The target was a RidA family protein from Pseudomonadota.

Target sequence: MPIQIVNTRNVPPTSFPPGIRVSADMGFLFLSGVTARPLDLDADADFDYPDDLNEQTRMMLENIQQVLDEAGITWRDVIKITRFYTERGGNSVVAEFLDGWNPCTTTLGVDELPDAGAKIMYDVIAVAPQG

Starting minibinder: RPRYQLEDFTPADLERLAEKVAEDLVEYFKQYPGVTVESVEDKVTFEGIENGILIYSVKKVRFTWENYKGEKRTAERDFTAYLNPDKGRLLILD

Computed backbone of the complex, before any changes:
């Protein structure tokens, strides 16, 4: 995949690239916001989010993994993540999933997420050639 | 699957894995066009383990690059490195 980091030469490198350029002929995959809520759970069903942020993070990343698998792509194809946290943490769990690749990332602290008990949500954009 | 605990690693294991962190960090920044990173072998410190992931700090990583005017620039940054020993994969955060 021709994913290219675009760095600004006025600043030193960072762990998250300032920009990523992709070819115009690639397809894109946009995910709706993902939390720990199981993907196969009915929209109106109650869900008790675990109290533990690491558990929620793992469940959320497993949900994202299912979508990537269905699209036939991997975490290396992810180009942008926006992270929404009610509390900080979970980085070690992210290391179980991301394989030496940091997409462009924006992180926001929020007072609460729409589902009661949710502590983390990711908004993910990837490249996904037509398969 | 059981997550690794600290007692699963000898001091020699942790030192060998610190060397891997150093190598992988340098390799990661090769993805940045035009950037040279110095060896970081002596700059890696083991901090602990969390959810089976080893945590290292890597301080004063020195980068050299040319700016838009062709002038050499040098700067330092600190990173936290998360090493998944099961998969041998690294996540780097600043």
């Amino acid at each position: 995949m021709p994913i290219q980091i675009v760095n600004t030469r006025n600043v030193p490198p960072t762990s998250f690239p300032p920009g990523i350029r992709v070819s115009a002929d690639m397809g894109f995959l946009f995910l709706s916001g993902v939390t720990a809520r199981p993907l196969d759970l009915d929209a109106d069903a109650d869900f008790d989010y675990p109290d533990d942020l690491n558990e929620q993070t793992r469940m959320m990343l497993e949900n994202i993994q299912q979508v990537l698998d269905e699209a036939g792509i991997t975490w290396r194809d992810v180009i942008k993540i926006t992270r929404f946290y009610t509390e900080r943490g979970g980085n070690s769990v992210v290391a179980e999933f991301l394989d030496g690749w940091n997409p462009c990332t924006t992180t926001l602290g929020v007072d609460e997420l729409p589902d009661a008990g949710a502590k983390i949500m990711y908004d993910v954009i990837a490249v996904a050639p037509q398969g | 699957r059981p997550r690794y605990q600290l007692e699963d690693f000898t001091p020699a294991d942790l030192e060998r894995l610190a060397e891997k962190v150093a190598e992988d960090l340098v390799e990661y920044f090769k993805q940045y066009p035009g950037v040279t990173v110095e060896s970081v072998e002596d700059k890696v410190t083991f901090e602990g383990i969390e959810n089976g992931i080893l945590i290292y700090s890597v301080k004063k990583v020195r980068f050299t690059w040319e700016n838009y005017k062709g002038e050499k620039r040098t700067a330092e940054r600190d990173f936290t490195a998360y090493l998944n020993p099961d998969k041998g994969r690294l996540l780097i955060l600043d």

All structures and binding changes described here were computed predictions, not laboratory measurements.

The first step gave the binder asparagine in place of Phe29 and glutamine in place of Glu66. Phe29, on the helix, had rested against target Pro13 and Thr14, while Glu66 only grazed target Arg9. The variant's affinity was estimated to be lower than that of the starting design, which remained the current lead. Asn29 kept only the Pro13 contact, and Gln66 brushed target Asn10. A small amide probably covered the proline less well than an aromatic ring, though neither mutation was tried alone.

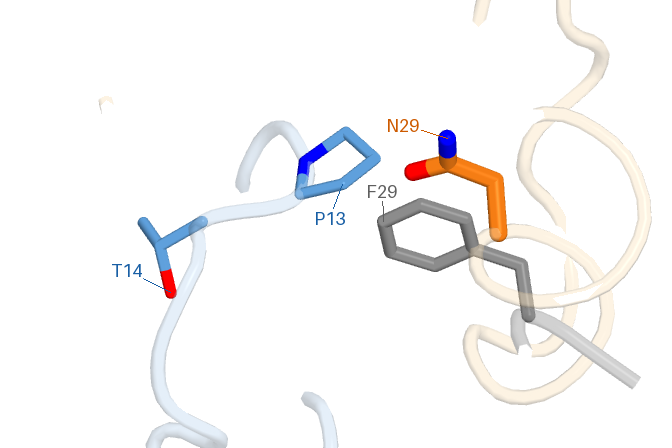
Asparagine (orange) in place of Phe29 (gray), beside target Pro13 and Thr14 (blue). Throughout, dashed lines are the polar contacts of just the one model drawn; only those that persist from model to model count as bonds in the text.

Step two put tyrosine in place of Glu50, which lay against target Ser92, and lysine in place of Arg89, which formed a salt bridge from the fourth strand to target Asp99. The variant behaved as a compromised binder in the prediction and was dropped. Tyr50 added a hydrogen bond to target Asn54, but Lys89 touched Asp99 without the salt bridge, a plausible source of the loss.

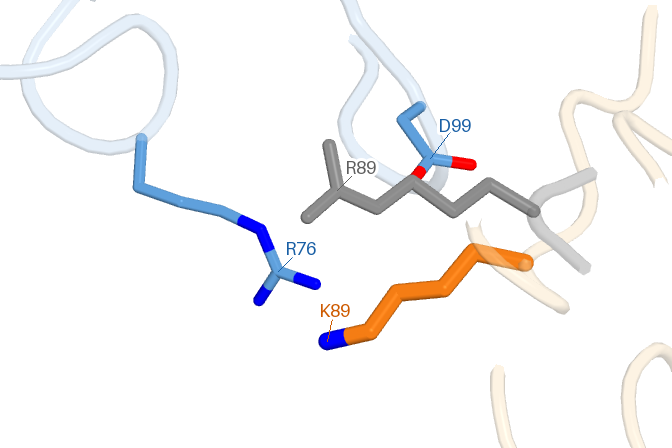
Lysine in place of Arg89, with target Arg76 and Asp99.

Step three placed phenylalanine in place of Tyr32 and valine in place of Leu91. The loop tyrosine had touched target Ile5, Asn7 and Pro13 and hydrogen-bonded to the Thr14 backbone; the leucine had met target Val94, Ala95 and Leu98. Predicted affinity held, and the current lead stayed. Phe32 lost the hydrogen bond but reached target Phe16, Pro17 and Pro18, while Val91 traded Val94 for target Asp99 and Gly100. Gains and losses may have cancelled.

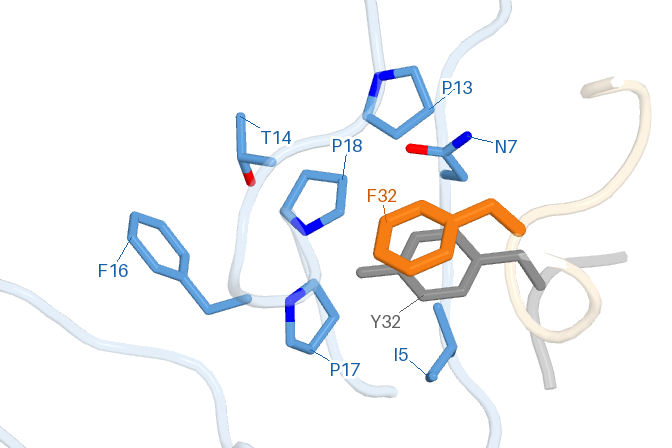
Phenylalanine in place of Tyr32, among target residues including Asn7, Pro13, Thr14 and Phe16.

Step four tried aspartate in place of Asn51, a hydrogen-bond partner of target Ser92, and glutamine in place of Arg77, which touched target Pro12 and Thr14 and bonded to the Pro13 backbone. Affinity was estimated to be close to that of the current lead, so neither was kept. Asp51 formed a salt bridge with target Arg58, perhaps offsetting the shorter reach of Gln77, which met only Pro12.

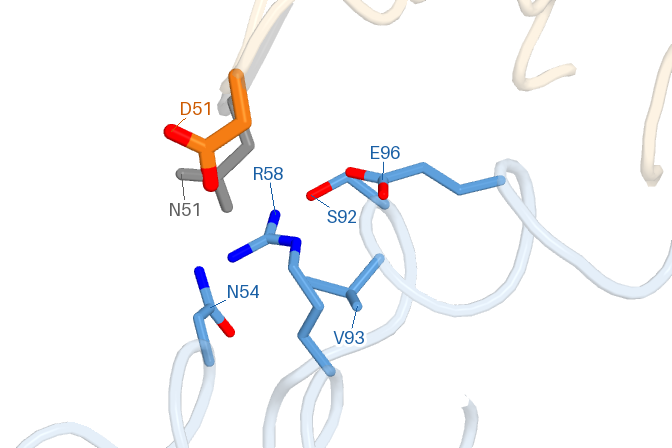
Aspartate in place of Asn51, near target residues including Arg58 and Ser92.

In step five, aspartate stood in place of both Arg3, which sat near the like charge of target Arg58, and Glu50, which touched target Ser92. The modelled variant behaved as a binder equivalent to the current lead and was set aside. Asp3 made no stable contact, Asp50 hydrogen-bonded to target Asn54 and Ser92, and binder Arg1 paired with target Glu96. Arg1 also approached Arg58, so the repulsion may simply have moved.

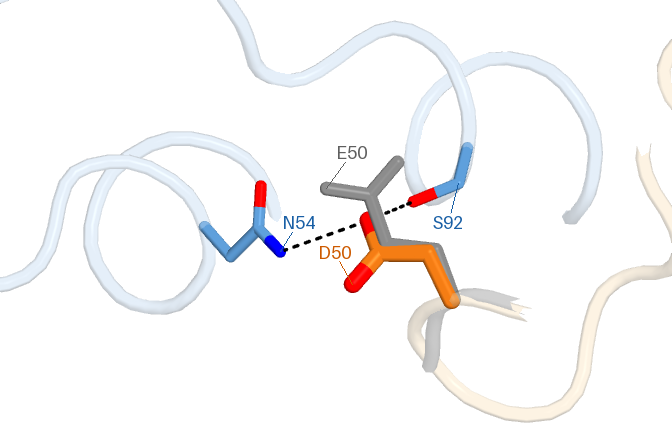
Aspartate in place of Glu50, with target Asn54 and Ser92.

Step six combined arginine in place of Ile53, which lay on target Ser92 and Glu96, with lysine in place of Arg89, the salt-bridge partner of target Asp99. As a result, predicted affinity decreased, and the pair was discarded. Arg53 touched Glu96 without forming a salt bridge and left Ser92. Lys89 again lost the Asp99 bridge and sat near positively charged target Arg76. Either mutation could have contributed.

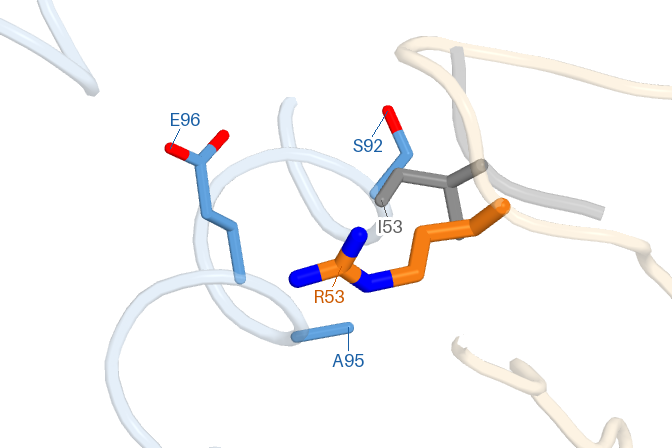
Arginine in place of Ile53, with target Ser92, Ala95 and Glu96.

Step seven introduced methionine in place of Gln31, which touched target Trp101, and leucine in place of Tyr82, which covered target Asn91 and Ser92. Estimated affinity was close to that of the current lead, which was retained. Met31 still met Trp101, and Leu82 lay on target Asn91 and Ala95, suggesting that nonpolar side chains could supply comparable packing at both sites.

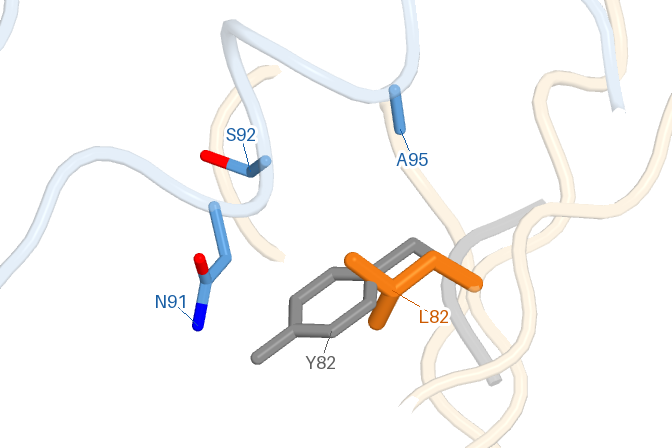
Leucine in place of Tyr82, with target Asn91, Ser92 and Ala95.

Step eight put serine in place of Pro33, glutamine in place of Asn67 and methionine in place of Arg73. Pro33 had only skimmed target Ile5, Asn67 target Arg9 and Asn10, and Arg73 that same Asn10. The variant was predicted to behave like the current lead and was not adopted. Only Gln67 made a steady contact, with Asn10, so these side chains were probably too peripheral to matter much.

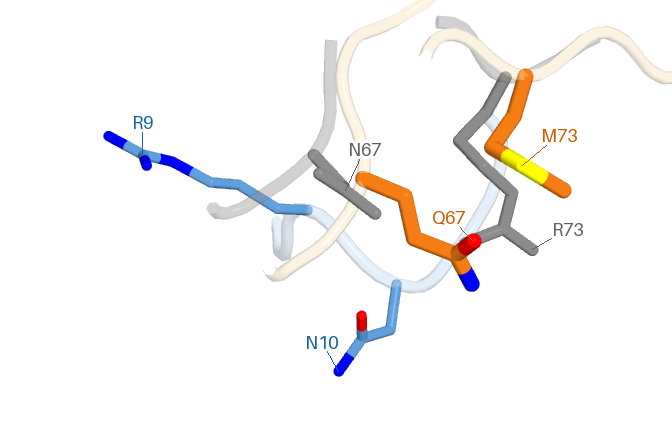
Glutamine in place of Asn67 and methionine in place of Arg73, with target Arg9 and Asn10.

Step nine made a single loop mutation, threonine in place of Lys87, which had scarcely reached target Glu96. Predicted affinity increased, and the variant became the current lead. Thr87 sat against target Asp99 and hydrogen-bonded to it, and binder Asn84 gained a bond to the same residue. The short hydroxyl side chain likely offered the carboxylate a better-positioned donor than the flexible lysine had.

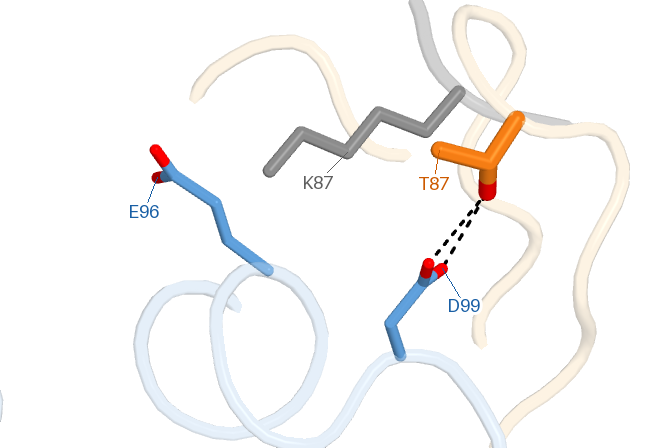
Threonine in place of Lys87, with target Glu96 and Asp99.

Step ten tried leucine in place of Phe63, which rested on target Pro13, and phenylalanine in place of the terminal Asp94, whose backbone bonded to target Ser15. Affinity was estimated to be far lower than that of the current lead, and both were rejected. The old contacts survived, and Phe94 added packing against target Thr14 and Ser15, while binder Phe79 lost touch with Ser15. Removing an acid or an aromatic ring may have mattered, but the contacts did not explain so large a fall.

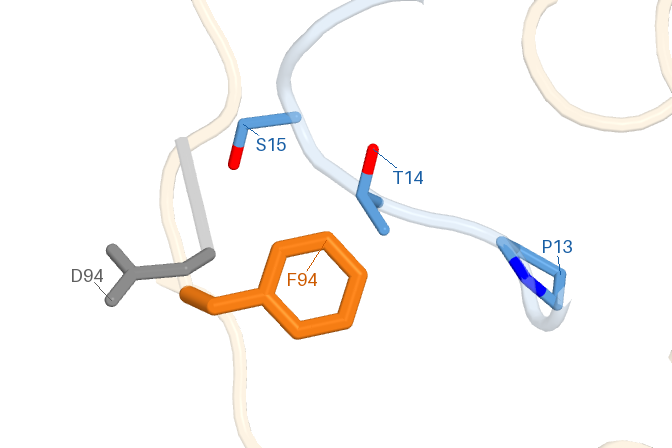
Phenylalanine in place of Asp94, with target Pro13, Thr14 and Ser15.

Step eleven put leucine in place of Ile92, a fourth-strand residue whose backbone bonded to target Asn102. In the prediction it behaved as a severely compromised binder, leaving the current lead unchanged. Leu92 lost that bond and lay against target Asn91 and Ala95, while binder Asn84 and Thr87 lost their bonds to target Asp99. In this setting, the differently branched side chain may have shifted the strand and disturbed its neighbours.

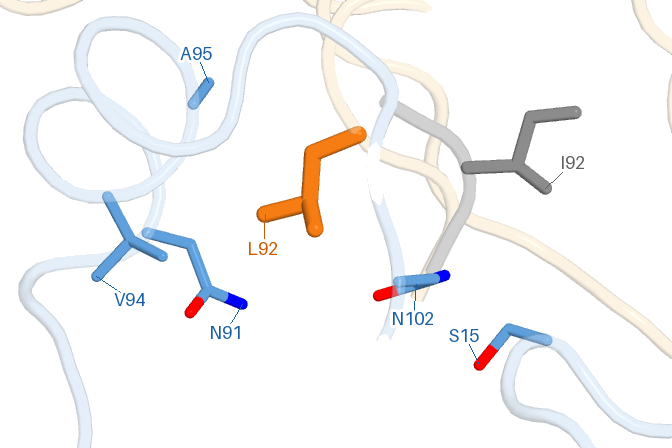
Leucine in place of Ile92, near target residues including Asn91, Ala95 and Asn102.

Step twelve paired phenylalanine in place of Tyr32 with glutamine in place of Arg89. In the current lead, the tyrosine bonded to the backbone of target Thr14 and Phe16, and the arginine bridged to target Asp99. Computed affinity decreased, and neither was carried forward. Phe32 packed broadly without those bonds, and neutral Gln89 merely touched Asp99. Since Phe32 had been tolerated in step three, the lost charge pair was the likelier cause.

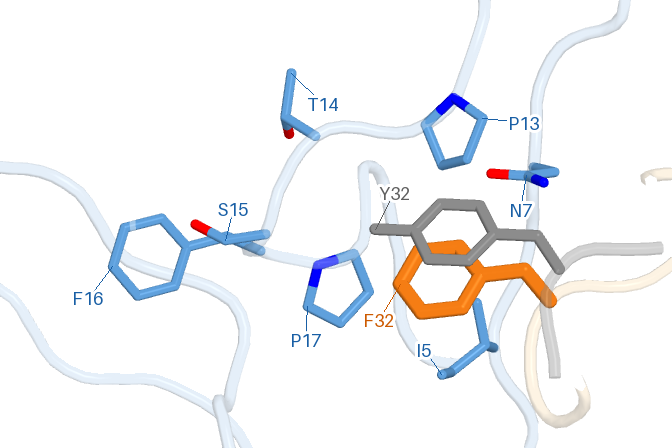
Phenylalanine in place of Tyr32, near target residues including Pro13, Thr14 and Phe16.

Step thirteen brought isoleucine in place of Tyr32 and asparagine in place of Leu91. Besides its hydrogen bonds, the tyrosine had touched target Asn7, Pro13 and Pro18; the leucine had met target Val94, Ala95 and Gly100. Affinity was estimated to be higher than that of the current lead, which this variant replaced. Ile32 kept only Asn7 and Pro13, while the binder's new Asn91 hydrogen-bonded to the backbone of target Asp99, Gly100 and Trp101. An amide matching that exposed loop backbone was a plausible reason, although the mutations were not separated.

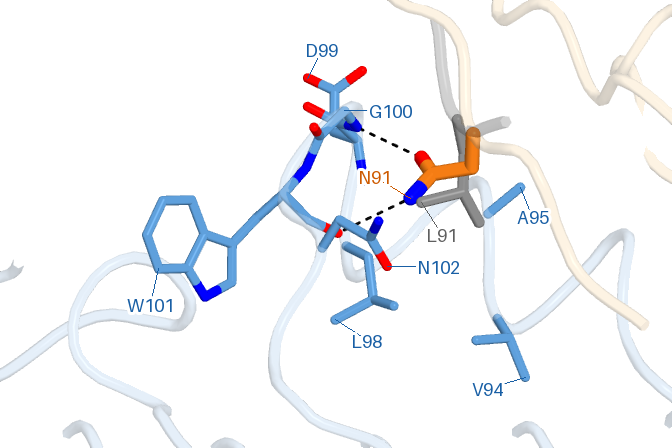
Asparagine in place of Leu91, near target residues including Ala95, Asp99, Gly100 and Trp101.

Step fourteen put tyrosine in place of Ile32, valine in place of Asn51 and lysine in place of Arg89. The outgoing residues had, respectively, touched target Asn7 and Pro13, bonded to target Ser92 and bridged to target Asp99. The modelled variant behaved as an equivalent binder, so the current lead stood. Tyr32 regained its bonds to the target backbone and Val51 lay on target Ser92 and Val93, possibly compensating for the salt bridge that Lys89 again lacked.

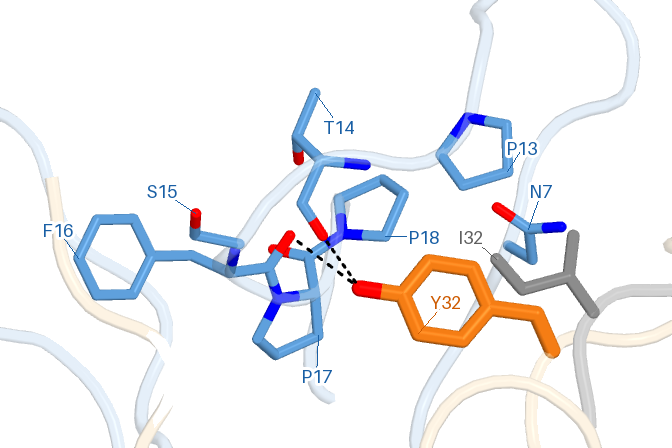
Tyrosine in place of Ile32, near target residues including Asn7, Pro13, Thr14 and Phe16.

Step fifteen tested serine in place of Leu90, which only grazed target Gly100, and threonine in place of Asp94. The aspartate by now touched target Phe16, formed a salt bridge with target Arg83 and bonded through its backbone to target Arg83 and Asn91. Expected affinity decreased, and the variant was dropped. Ser90 stayed marginal, and Thr94 kept only the bond to target Asn91. Losing the acid was a likely cost, consistent with step ten, though neither step isolated it.

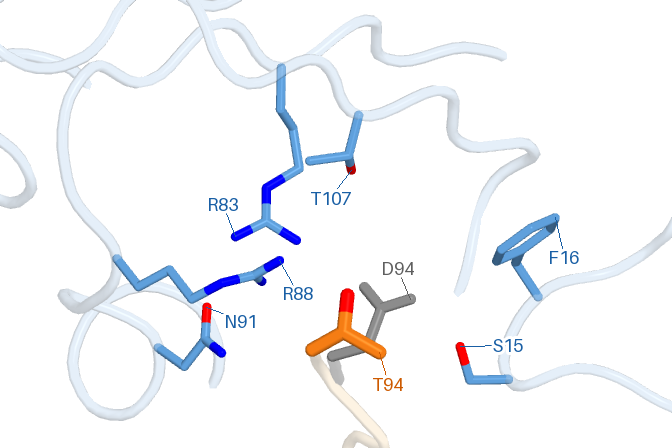
Threonine in place of Asp94, near target residues including Phe16, Arg83 and Asn91.

Step sixteen combined leucine in place of Tyr28, tyrosine in place of Phe79 and leucine in place of Ile92. Tyr28 had hydrogen-bonded to target Asn102, and the other two had rested on target Ser15. Estimated affinity was higher, making this variant the current lead. Leu28 had no lasting contact, Leu92 stayed on Ser15, and Tyr79 touched target Thr14 and bonded to the Pro13 backbone. Binder Pro33 also gained a backbone-to-backbone bond with target Asn10. The new hydroxyl may have helped, but no mutation could be credited alone. Unlike in step eleven, Leu92 did not move onto the target helix, suggesting that its effect depended on its surroundings.

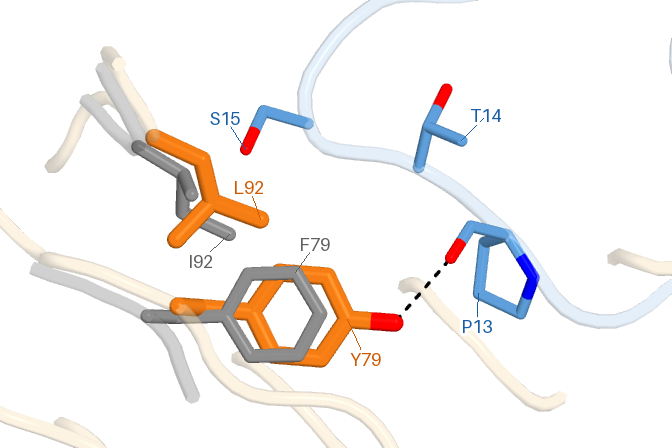
Tyrosine in place of Phe79 and leucine in place of Ile92, with target Pro13, Thr14 and Ser15.

Step seventeen put proline in place of Tyr79, the third-strand residue engaging target Pro13 and Thr14. The variant was predicted to behave as a compromised binder and was not kept. Pro79 made no steady contact, and binder Pro33 lost its bond to target Asn10. Proline lacks both tyrosine's reach and a backbone NH, so it probably removed an anchor and may have distorted the strand.

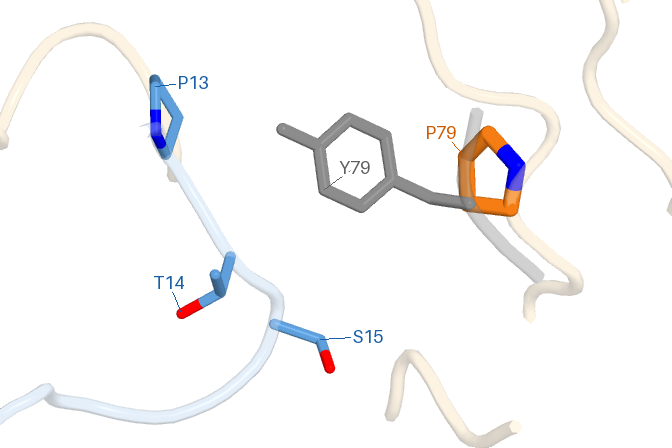
Proline in place of Tyr79, with target Pro13, Thr14 and Ser15.

The best design overall came from step sixteen and was predicted to bind far better than the start. Its mutations were Thr87 from step nine, Ile32 and Asn91 from step thirteen, and Leu28, Tyr79 and Leu92 from step sixteen.

Final sequence: RPRYQLEDFTPADLERLAEKVAEDLVELFKQIPGVTVESVEDKVTFEGIENGILIYSVKKVRFTWENYKGEKRTAERDYTAYLNPDTGRLNLLD

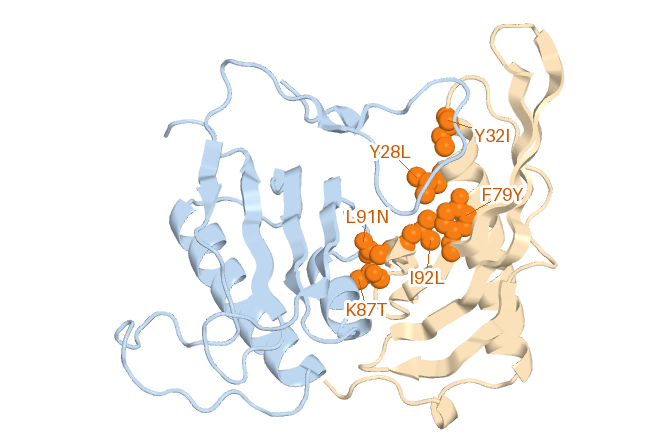
The final complex, with the target in pale blue, the binder in pale orange and side chains that differ from the start as orange spheres.

Along the target loop from Asn7 to Phe16, the predictions favored nonpolar cover for the prolines, supplied by binder Phe29, Ile32, Val35 and Phe63, together with aromatic residues able to bond to the backbone, as Trp65 and Tyr79 did. Around target Asp99 to Trp101, they favored short polar side chains, namely binder Asn84, Thr87 and Asn91, with Arg89 providing the salt bridge. The target helix from Asn91 to Glu96 was covered by binder Ile53, Tyr82 and Leu93, while nearby binder positions 50 and 51 tolerated some variation. An acid appeared preferable at binder position 94, near target Ser15 and Arg83.

The predictions argued against proline at binder position 79 and, less certainly because other mutations came along, against a small polar residue at 29, arginine at 53, or replacing Phe63, Arg89 or Asp94. Leucine at 92 was strongly disfavored on its own in an earlier lead yet belonged to the best design, so even a conservative mutation had to be judged in the sequence that carried it.